# Side-chain replacements in a minibinder against decarboxylase CPUR_05434

The target was decarboxylase CPUR_05434, from the fungal group leotiomyceta. The sequence used may represent a single domain of the protein.

Target sequence: MKMGMAKHSPRNKEYLCLTICGYRKEGMSEEAYRNHMVNVSAPMTKDLMVKYGIRRWTQIHNQNATRALMAELFDPQMCRLADFDCFSQVVFDNIEDYKRMKQDPWYKKHLMHDHEMFADTKRSMMTIGWIKEFVVDGKAV

The starting design was an 85-residue minibinder: SEEMRIHGNLLAAFTMLYDELDDPDWMKSLKALDAKDQKKVLKAKHMELMKSIDPDFTGKFSEDLKELRDFLLDNAVKYVMEKPN

A model of the two together, with the target as the first chain:
Amino acid sequence: MKMGMAKHSPRNKEYLCLTICGYRKEGMSEEAYRNHMVNVSAPMTKDLMVKYGIRRWTQIHNQNATRALMAELFDPQMCRLADFDCFSQVVFDNIEDYKRMKQDPWYKKHLMHDHEMFADTKRSMMTIGWIKEFVVDGKAV
Amino acid sequence: SEEMRIHGNLLAAFTMLYDELDDPDWMKSLKALDAKDQKKVLKAKHMELMKSIDPDFTGKFSEDLKELRDFLLDNAVKYVMEKPN
């Protein structure tokens, strides 16, 4: 973090969001995929993310039960549906904190190859962009 | 490497463990135990699952993998305590 932090107003601070658009590994049920990510990978990862200043980490699991709800929201002007199994989103101040987290001994020992257990890495995609919030917990911001 | 293979099997066995925790009869039996006994039962089940994945598994973990296994066992005990019946 730069020495100029005390001089900049909070309004100059923008947060990045890394989004992983994931497909599950071949042969893996959606239940096993979600169980691994939520109950195995996340516990190994979340405290490390806090240590390195990650602001938010969320996952959206697109399972058959929730996909079926799209029929209730049908829009003939926008009717194409994505088929990703999960969106995993990590929000942070700067890329260097995320990069330092990946150099942590815990990450190197236990996390570096974890995605190979559940992800179809040939099909999964990533983006990085600026996050902007307009409604949080039911309130306009 | 053999360490990477055992690491992967360790994680896969935990995923299988969570699938089995969806069994309401087993969950009920676990909830009747204190946390120490829950951990003992879950540890034994995890080892069973490790051997189902690799029947030749010796049962030996490196110190790094013992650290990870114990961390994940504690998380599994917390899951049992917090899961509604």

The site was helical and drew on two stretches of the target, E31 to M44 and W106 to M117. The binder faced it with helices 1 and 4. All structures and binding changes described here came from computation, and none was measured. Each design was compared with the parent, meaning the best design up to that point. Replacements always refer to the binder, and target residues are labelled as such.

## Helix 1 and its partners

The first design carried Y18F + D22Q. Binder Y18 had rested against target N35, N39 and V40, while binder D22 had no lasting contact. The pair was predicted to strengthen binding, and this design became the parent. F18 kept only target N39, and Q22 stayed clear of the target. The backbone of binder T15 gained a hydrogen bond to target N35, though T15 lost touch with target A32. Shedding a hydroxyl or a negative charge may have helped, but neither replacement was tested alone.

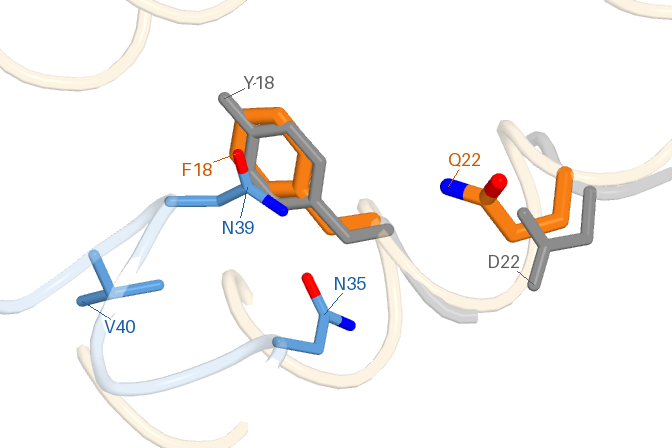
Y18F + D22Q near target N35, N39 and V40, with old side chains in gray, new ones in orange and target residues in blue. Here and below, any dashes link polar atoms that lie close in one sampled model; the text counts only contacts that most of the models share.

D19E lengthened an acidic side chain that had hydrogen-bonded to target N35. Computed binding was essentially unchanged, and the parent was kept. E19 only grazed target A32 and N35, which suggested that the original hydrogen bond was worth little.

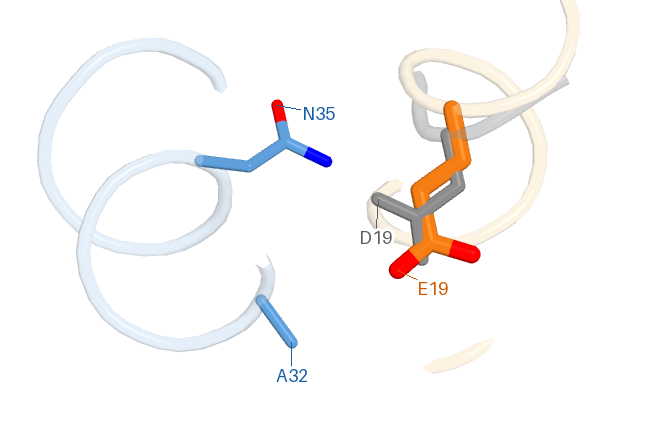
D19E beside target A32 and N35.

In A12L + S52A, binder A12 had just brushed target M117, and binder S52, on helix 3, had no persistent partner. Predicted binding stayed about level, so neither replacement was kept. Despite its size, L12 made the same marginal contact with target M117, and A52 remained off the interface.

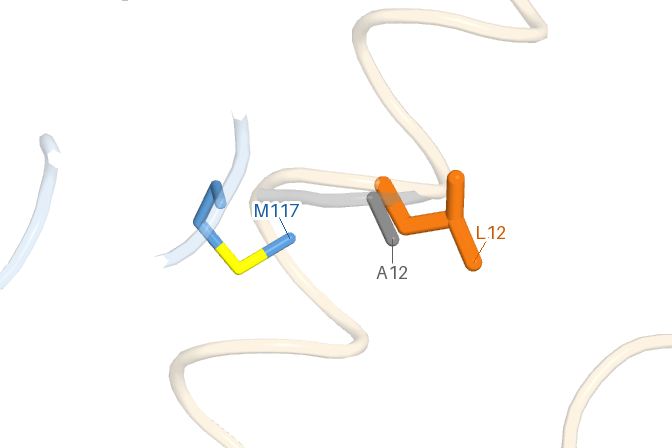
A12L next to target M117.

D19M exchanged the aspartate bonded to target N35 for a flexible, nonpolar side chain. Computed binding went up, and M19 was carried forward. It lay against target E31, A32 and N35, although binder L11 lost contact with target V40 and binder T15 lost its backbone bond to target N35. Methionine probably covered this patch better than either acid, while also removing a negative charge near target E31.

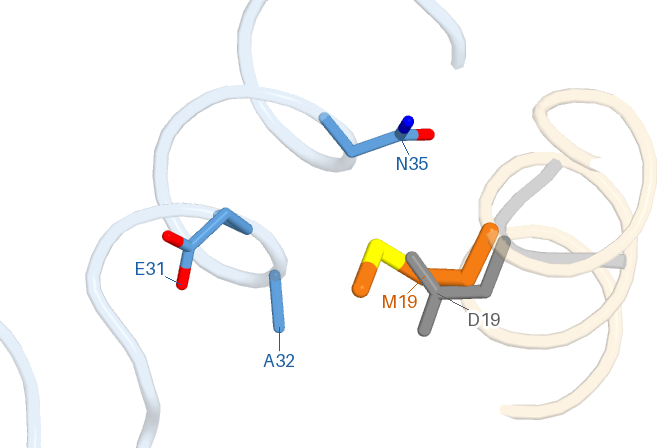
D19M with target E31, A32 and N35.

Near the start of helix 1, H7Y replaced a histidine that had leaned on target H110. The design was a better predicted binder and became the parent. Y7 contacted target H110, H113 and D114 and hydrogen-bonded to the backbone of target H110 and D114. Binder L11 also gained target H36. The larger ring and its hydroxyl apparently outweighed two losses: the salt bridge from binder D64 to target K109, and the contact between binder L68 and target W106.

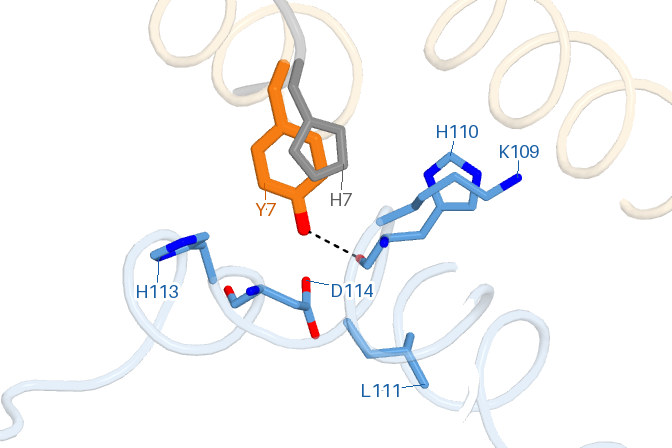
H7Y among target K109, L111, H110, H113 and D114.

## Helix 4 opposite target W106 and H110

L68F put an aromatic ring in place of a leucine that had touched target M44 and H110. Computed binding went down sharply, and the leucine was retained. F68 kept both partners and added target W106, and other contacts appeared, including the salt bridge from binder D64 to target K109. However, binder Y7 lost both its hydrogen bond and its packing with target D114. The ring may have altered how the two helices sat, at the expense of Y7.

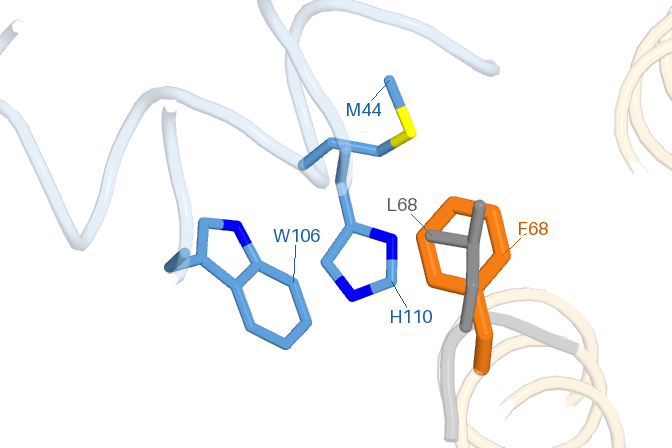
L68F with target M44, W106 and H110.

Next came E67D + Y79K. Binder E67 had lain against target W106, formed a salt bridge with target K109 and hydrogen-bonded to target H110, whereas binder Y79 had only skimmed target N39. This was a poorer predicted binder and was set aside. D67 held no stable contact, and K79 remained peripheral. Gains elsewhere, including contacts from binder L11 and F18 to target V40, did not compensate. Aspartate was probably too short to reach glutamate's partners, though a cost from Y79K could not be excluded.

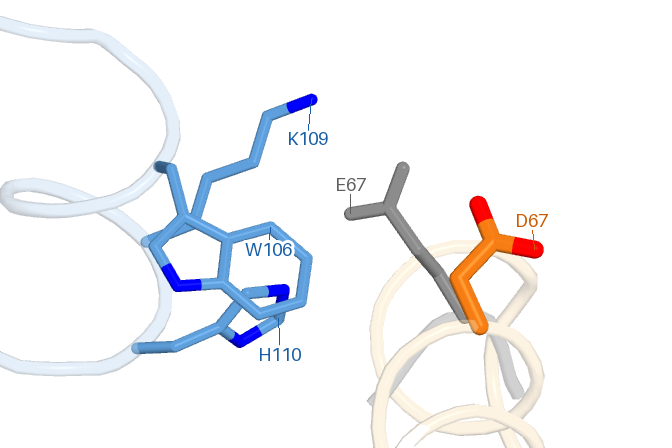
E67D facing target W106, K109 and H110.

## Contacts around target N35, N39 and K109

T15L replaced a helix 1 threonine that had touched and hydrogen-bonded to target H36 and, in this parent, bonded through its backbone to target N35. The design was a comparable predicted binder, and the parent stood. L15 nestled against target A32, N35 and H36 without those bonds, while binder Y7 lost its packing against target D114. Broader nonpolar contact seemed roughly to offset the losses.

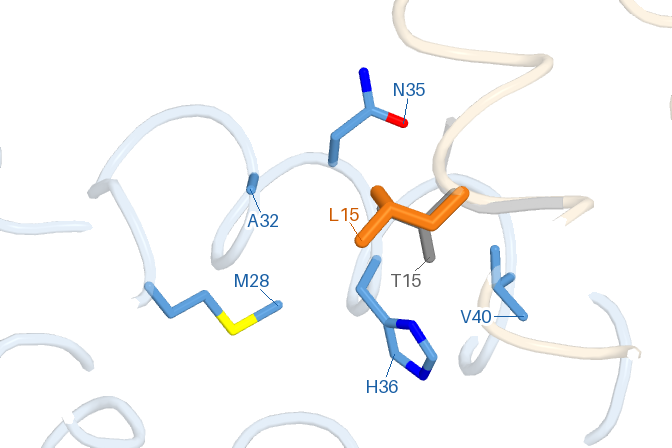
T15L amid target M28, A32, N35, H36 and V40.

M19F + E67Q altered both helices. Binder M19 had covered target E31, A32 and N35, and binder E67 had engaged target W106, K109 and H110. The combination was predicted to weaken binding and was dropped. F19 kept the methionine's partners. Q67 still reached target W106 and H110 but, being neutral, formed no salt bridge with target K109, which paired with binder D64 instead. The missing charge was a plausible cause, although the rigid ring at position 19 might also have contributed.

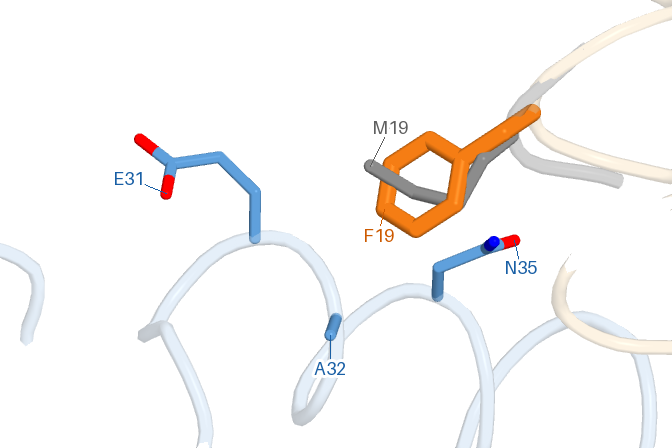
M19F alongside target E31, A32 and N35.

E67K + N75E reversed the charge of the glutamate paired with target K109 and replaced an asparagine that had touched target P43 and hydrogen-bonded to the backbone of target N39. The result was a far poorer predicted binder, and it was discarded. The binder could not be placed reliably on the target, so its new contacts were unknown. Lysine may have repelled target K109, and glutamate could not donate a hydrogen bond as asparagine does. Either or both could have mattered.

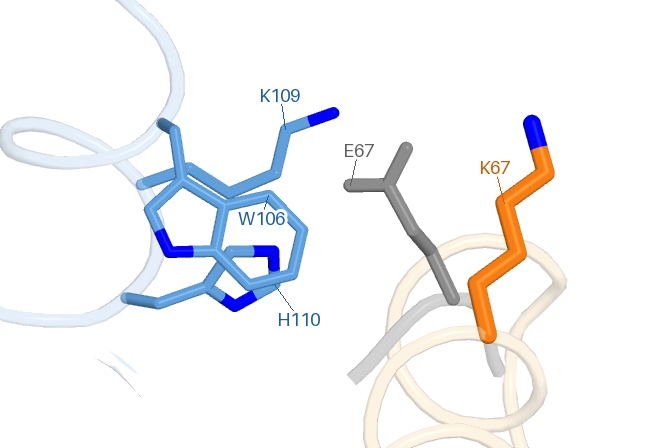
E67K with target W106, K109 and H110.

Y79F removed the hydroxyl from the helix 4 tyrosine that had glanced off target N39. Computed binding hardly moved, leaving the parent in place. F79 touched that residue just as lightly, so the hydroxyl appeared to matter little.

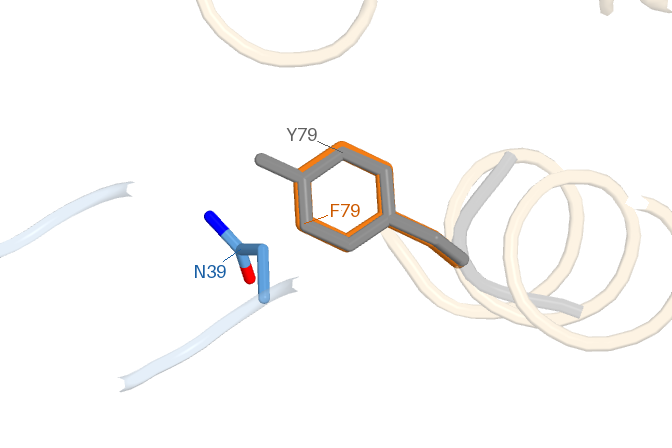
Y79F near target N39.

## The surface from target N39 to M44 and its neighbours

L72F enlarged a helix 4 leucine that had sat against target V40 and M44. It was predicted to weaken binding greatly and was not adopted. F72 retained both partners, but binder N75 lost contact with target P43. That small difference did not fully explain the drop, though the ring may have been too bulky for the space.

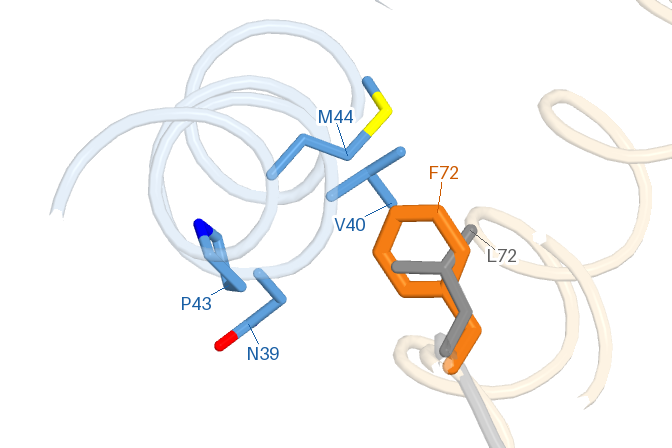
L72F opposite target N39, V40, P43 and M44.

On helix 1, F18Q swapped the ring resting on target N39 for a polar amide. No appreciable change in binding was predicted, and F18 stayed. Q18 kept the same partner, and binder F14 picked up target V40. An aromatic ring therefore seemed unnecessary at position 18.

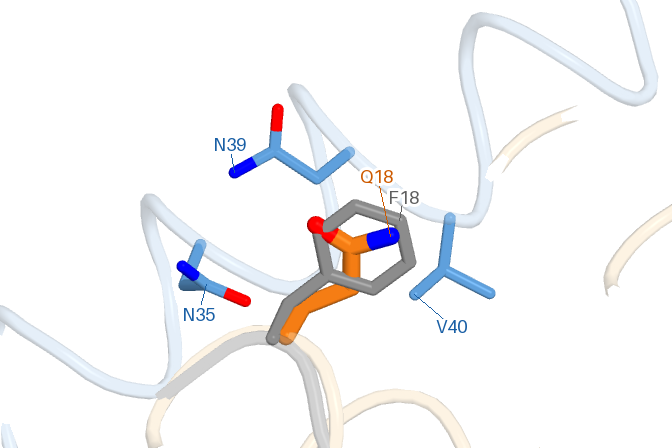
F18Q by target N35, N39 and V40.

L68A trimmed the leucine touching target M44 and H110 to a methyl group. Computed binding went down steeply, so the parent was kept. A68 still met target H110 but no longer reached target M44, probably leaving a gap. As with L68F, binder Y7 lost its hold on target D114. Both a larger and a smaller side chain had now disturbed that contact, suggesting that leucine helped seat the binder.

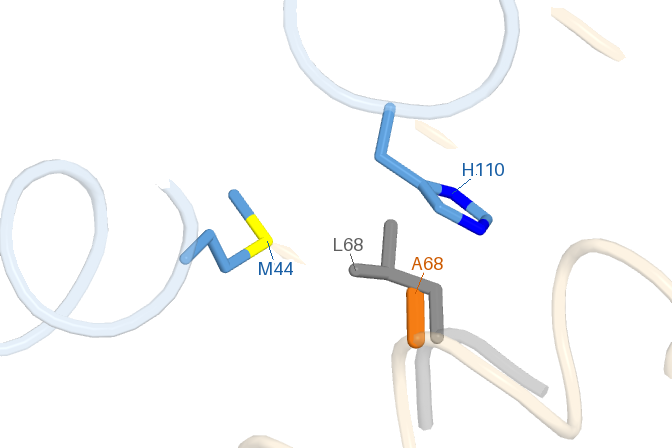
L68A with target M44 and H110.

F71Y added a hydroxyl to the helix 4 ring that had lain across target P43, M44 and W106. This made a poorer predicted binder, which was not carried forward. Y71 stayed against target M44 and W106 and formed hydrogen bonds to target D47 and the backbone of target P43, but lost its packing on that proline. The new bonds may not have repaid the cost of stripping water from the hydroxyl and fitting it into the site.

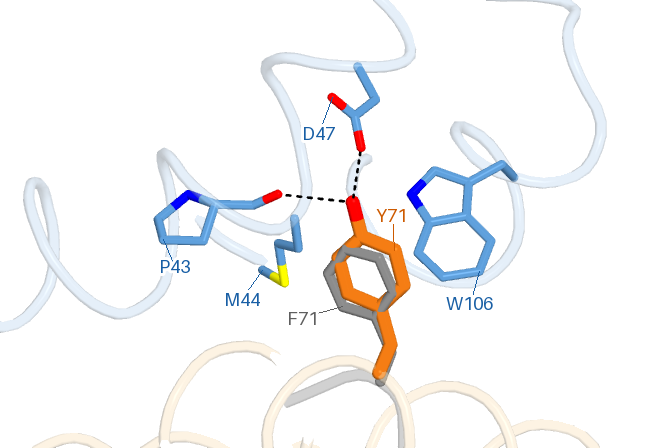
F71Y among target P43, M44, D47 and W106.

F18K + E67H changed the ring on target N39 together with the glutamate that had met target W106, K109 and H110. The pair was predicted to weaken binding severely and was rejected. No dependable bound arrangement emerged from which to read contacts. Loss of the glutamate was a reasonable suspect, as every design lacking it had fared worse, but the effect of lysine at position 18 was not separated out.

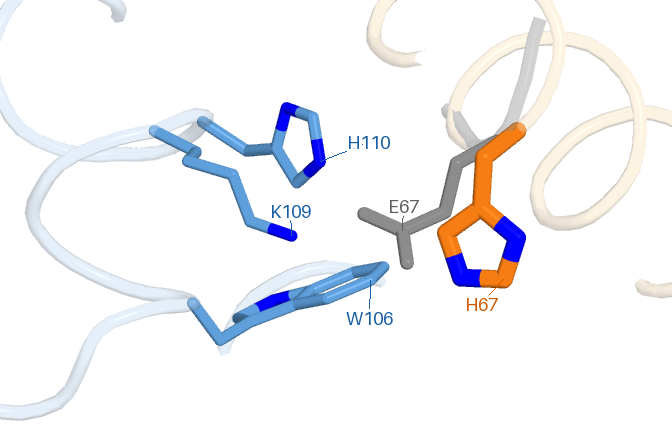
E67H, laid onto the parent's pose, with target W106, K109 and H110.

F71I substituted a branched aliphatic side chain for the ring spanning target P43, M44 and W106. The design was a much poorer predicted binder, and the parent remained. I71 reached only target W106. Binder E67 lost its salt bridge to target K109 and its hydrogen bond to target H110, and binder Y7 lost packing against target D114. Scattered gains elsewhere did not make up for this. The flat ring probably both filled the nonpolar patch and supported the neighbouring polar contacts.

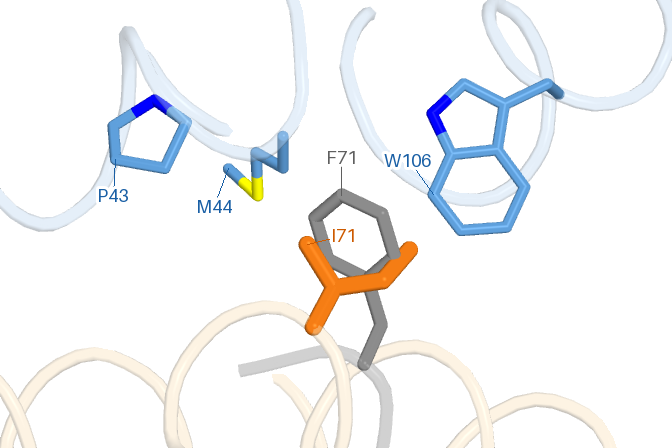
F71I beside target P43, M44 and W106.

## The whole interface

The best design carried H7Y + Y18F + D19M + D22Q, all on helix 1. It was a far better predicted binder than the starting design, and its interface was modelled with confidence.

Final sequence: SEEMRIYGNLLAAFTMLFMELQDPDWMKSLKALDAKDQKKVLKAKHMELMKSIDPDFTGKFSEDLKELRDFLLDNAVKYVMEKPN

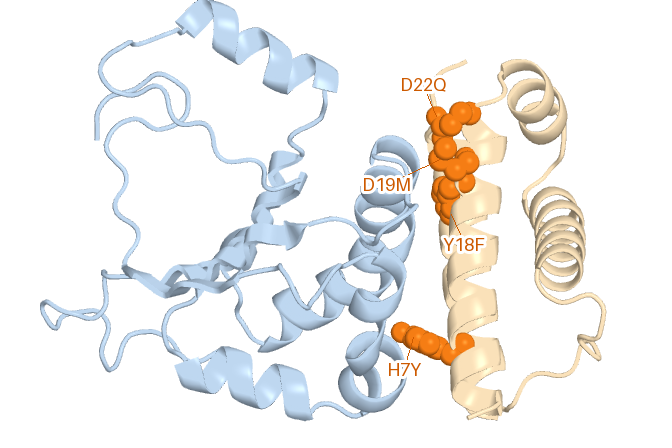
The final complex, with the target in pale blue, the binder in pale orange and side chains that differ from the start as orange spheres.

On binder helix 1, the predictions favored tyrosine at 7, bonding to the backbone of target H110 and D114, and methionine rather than an acid at 19, covering target E31, A32 and N35. Binder M4 and L11 supplied further nonpolar contact but were never varied. Y18F and D22Q were supported only as a pair. There was latitude for alanine or leucine at 12, threonine or leucine at 15, and phenylalanine or glutamine at 18.

On binder helix 4, the predictions favored a closely fitted nonpolar cluster around target M44: leucine at 68, phenylalanine at 71 and leucine at 72. Flanking it, glutamate at 67 appeared to have the length and charge for target K109 and H110, and asparagine at 75 bonded to the backbone of target N39, although neither was varied alone. The changes to avoid were enlarging either leucine to phenylalanine, shrinking position 68, adding a hydroxyl to the ring at 71 or removing that ring, and probably giving up the glutamate at 67.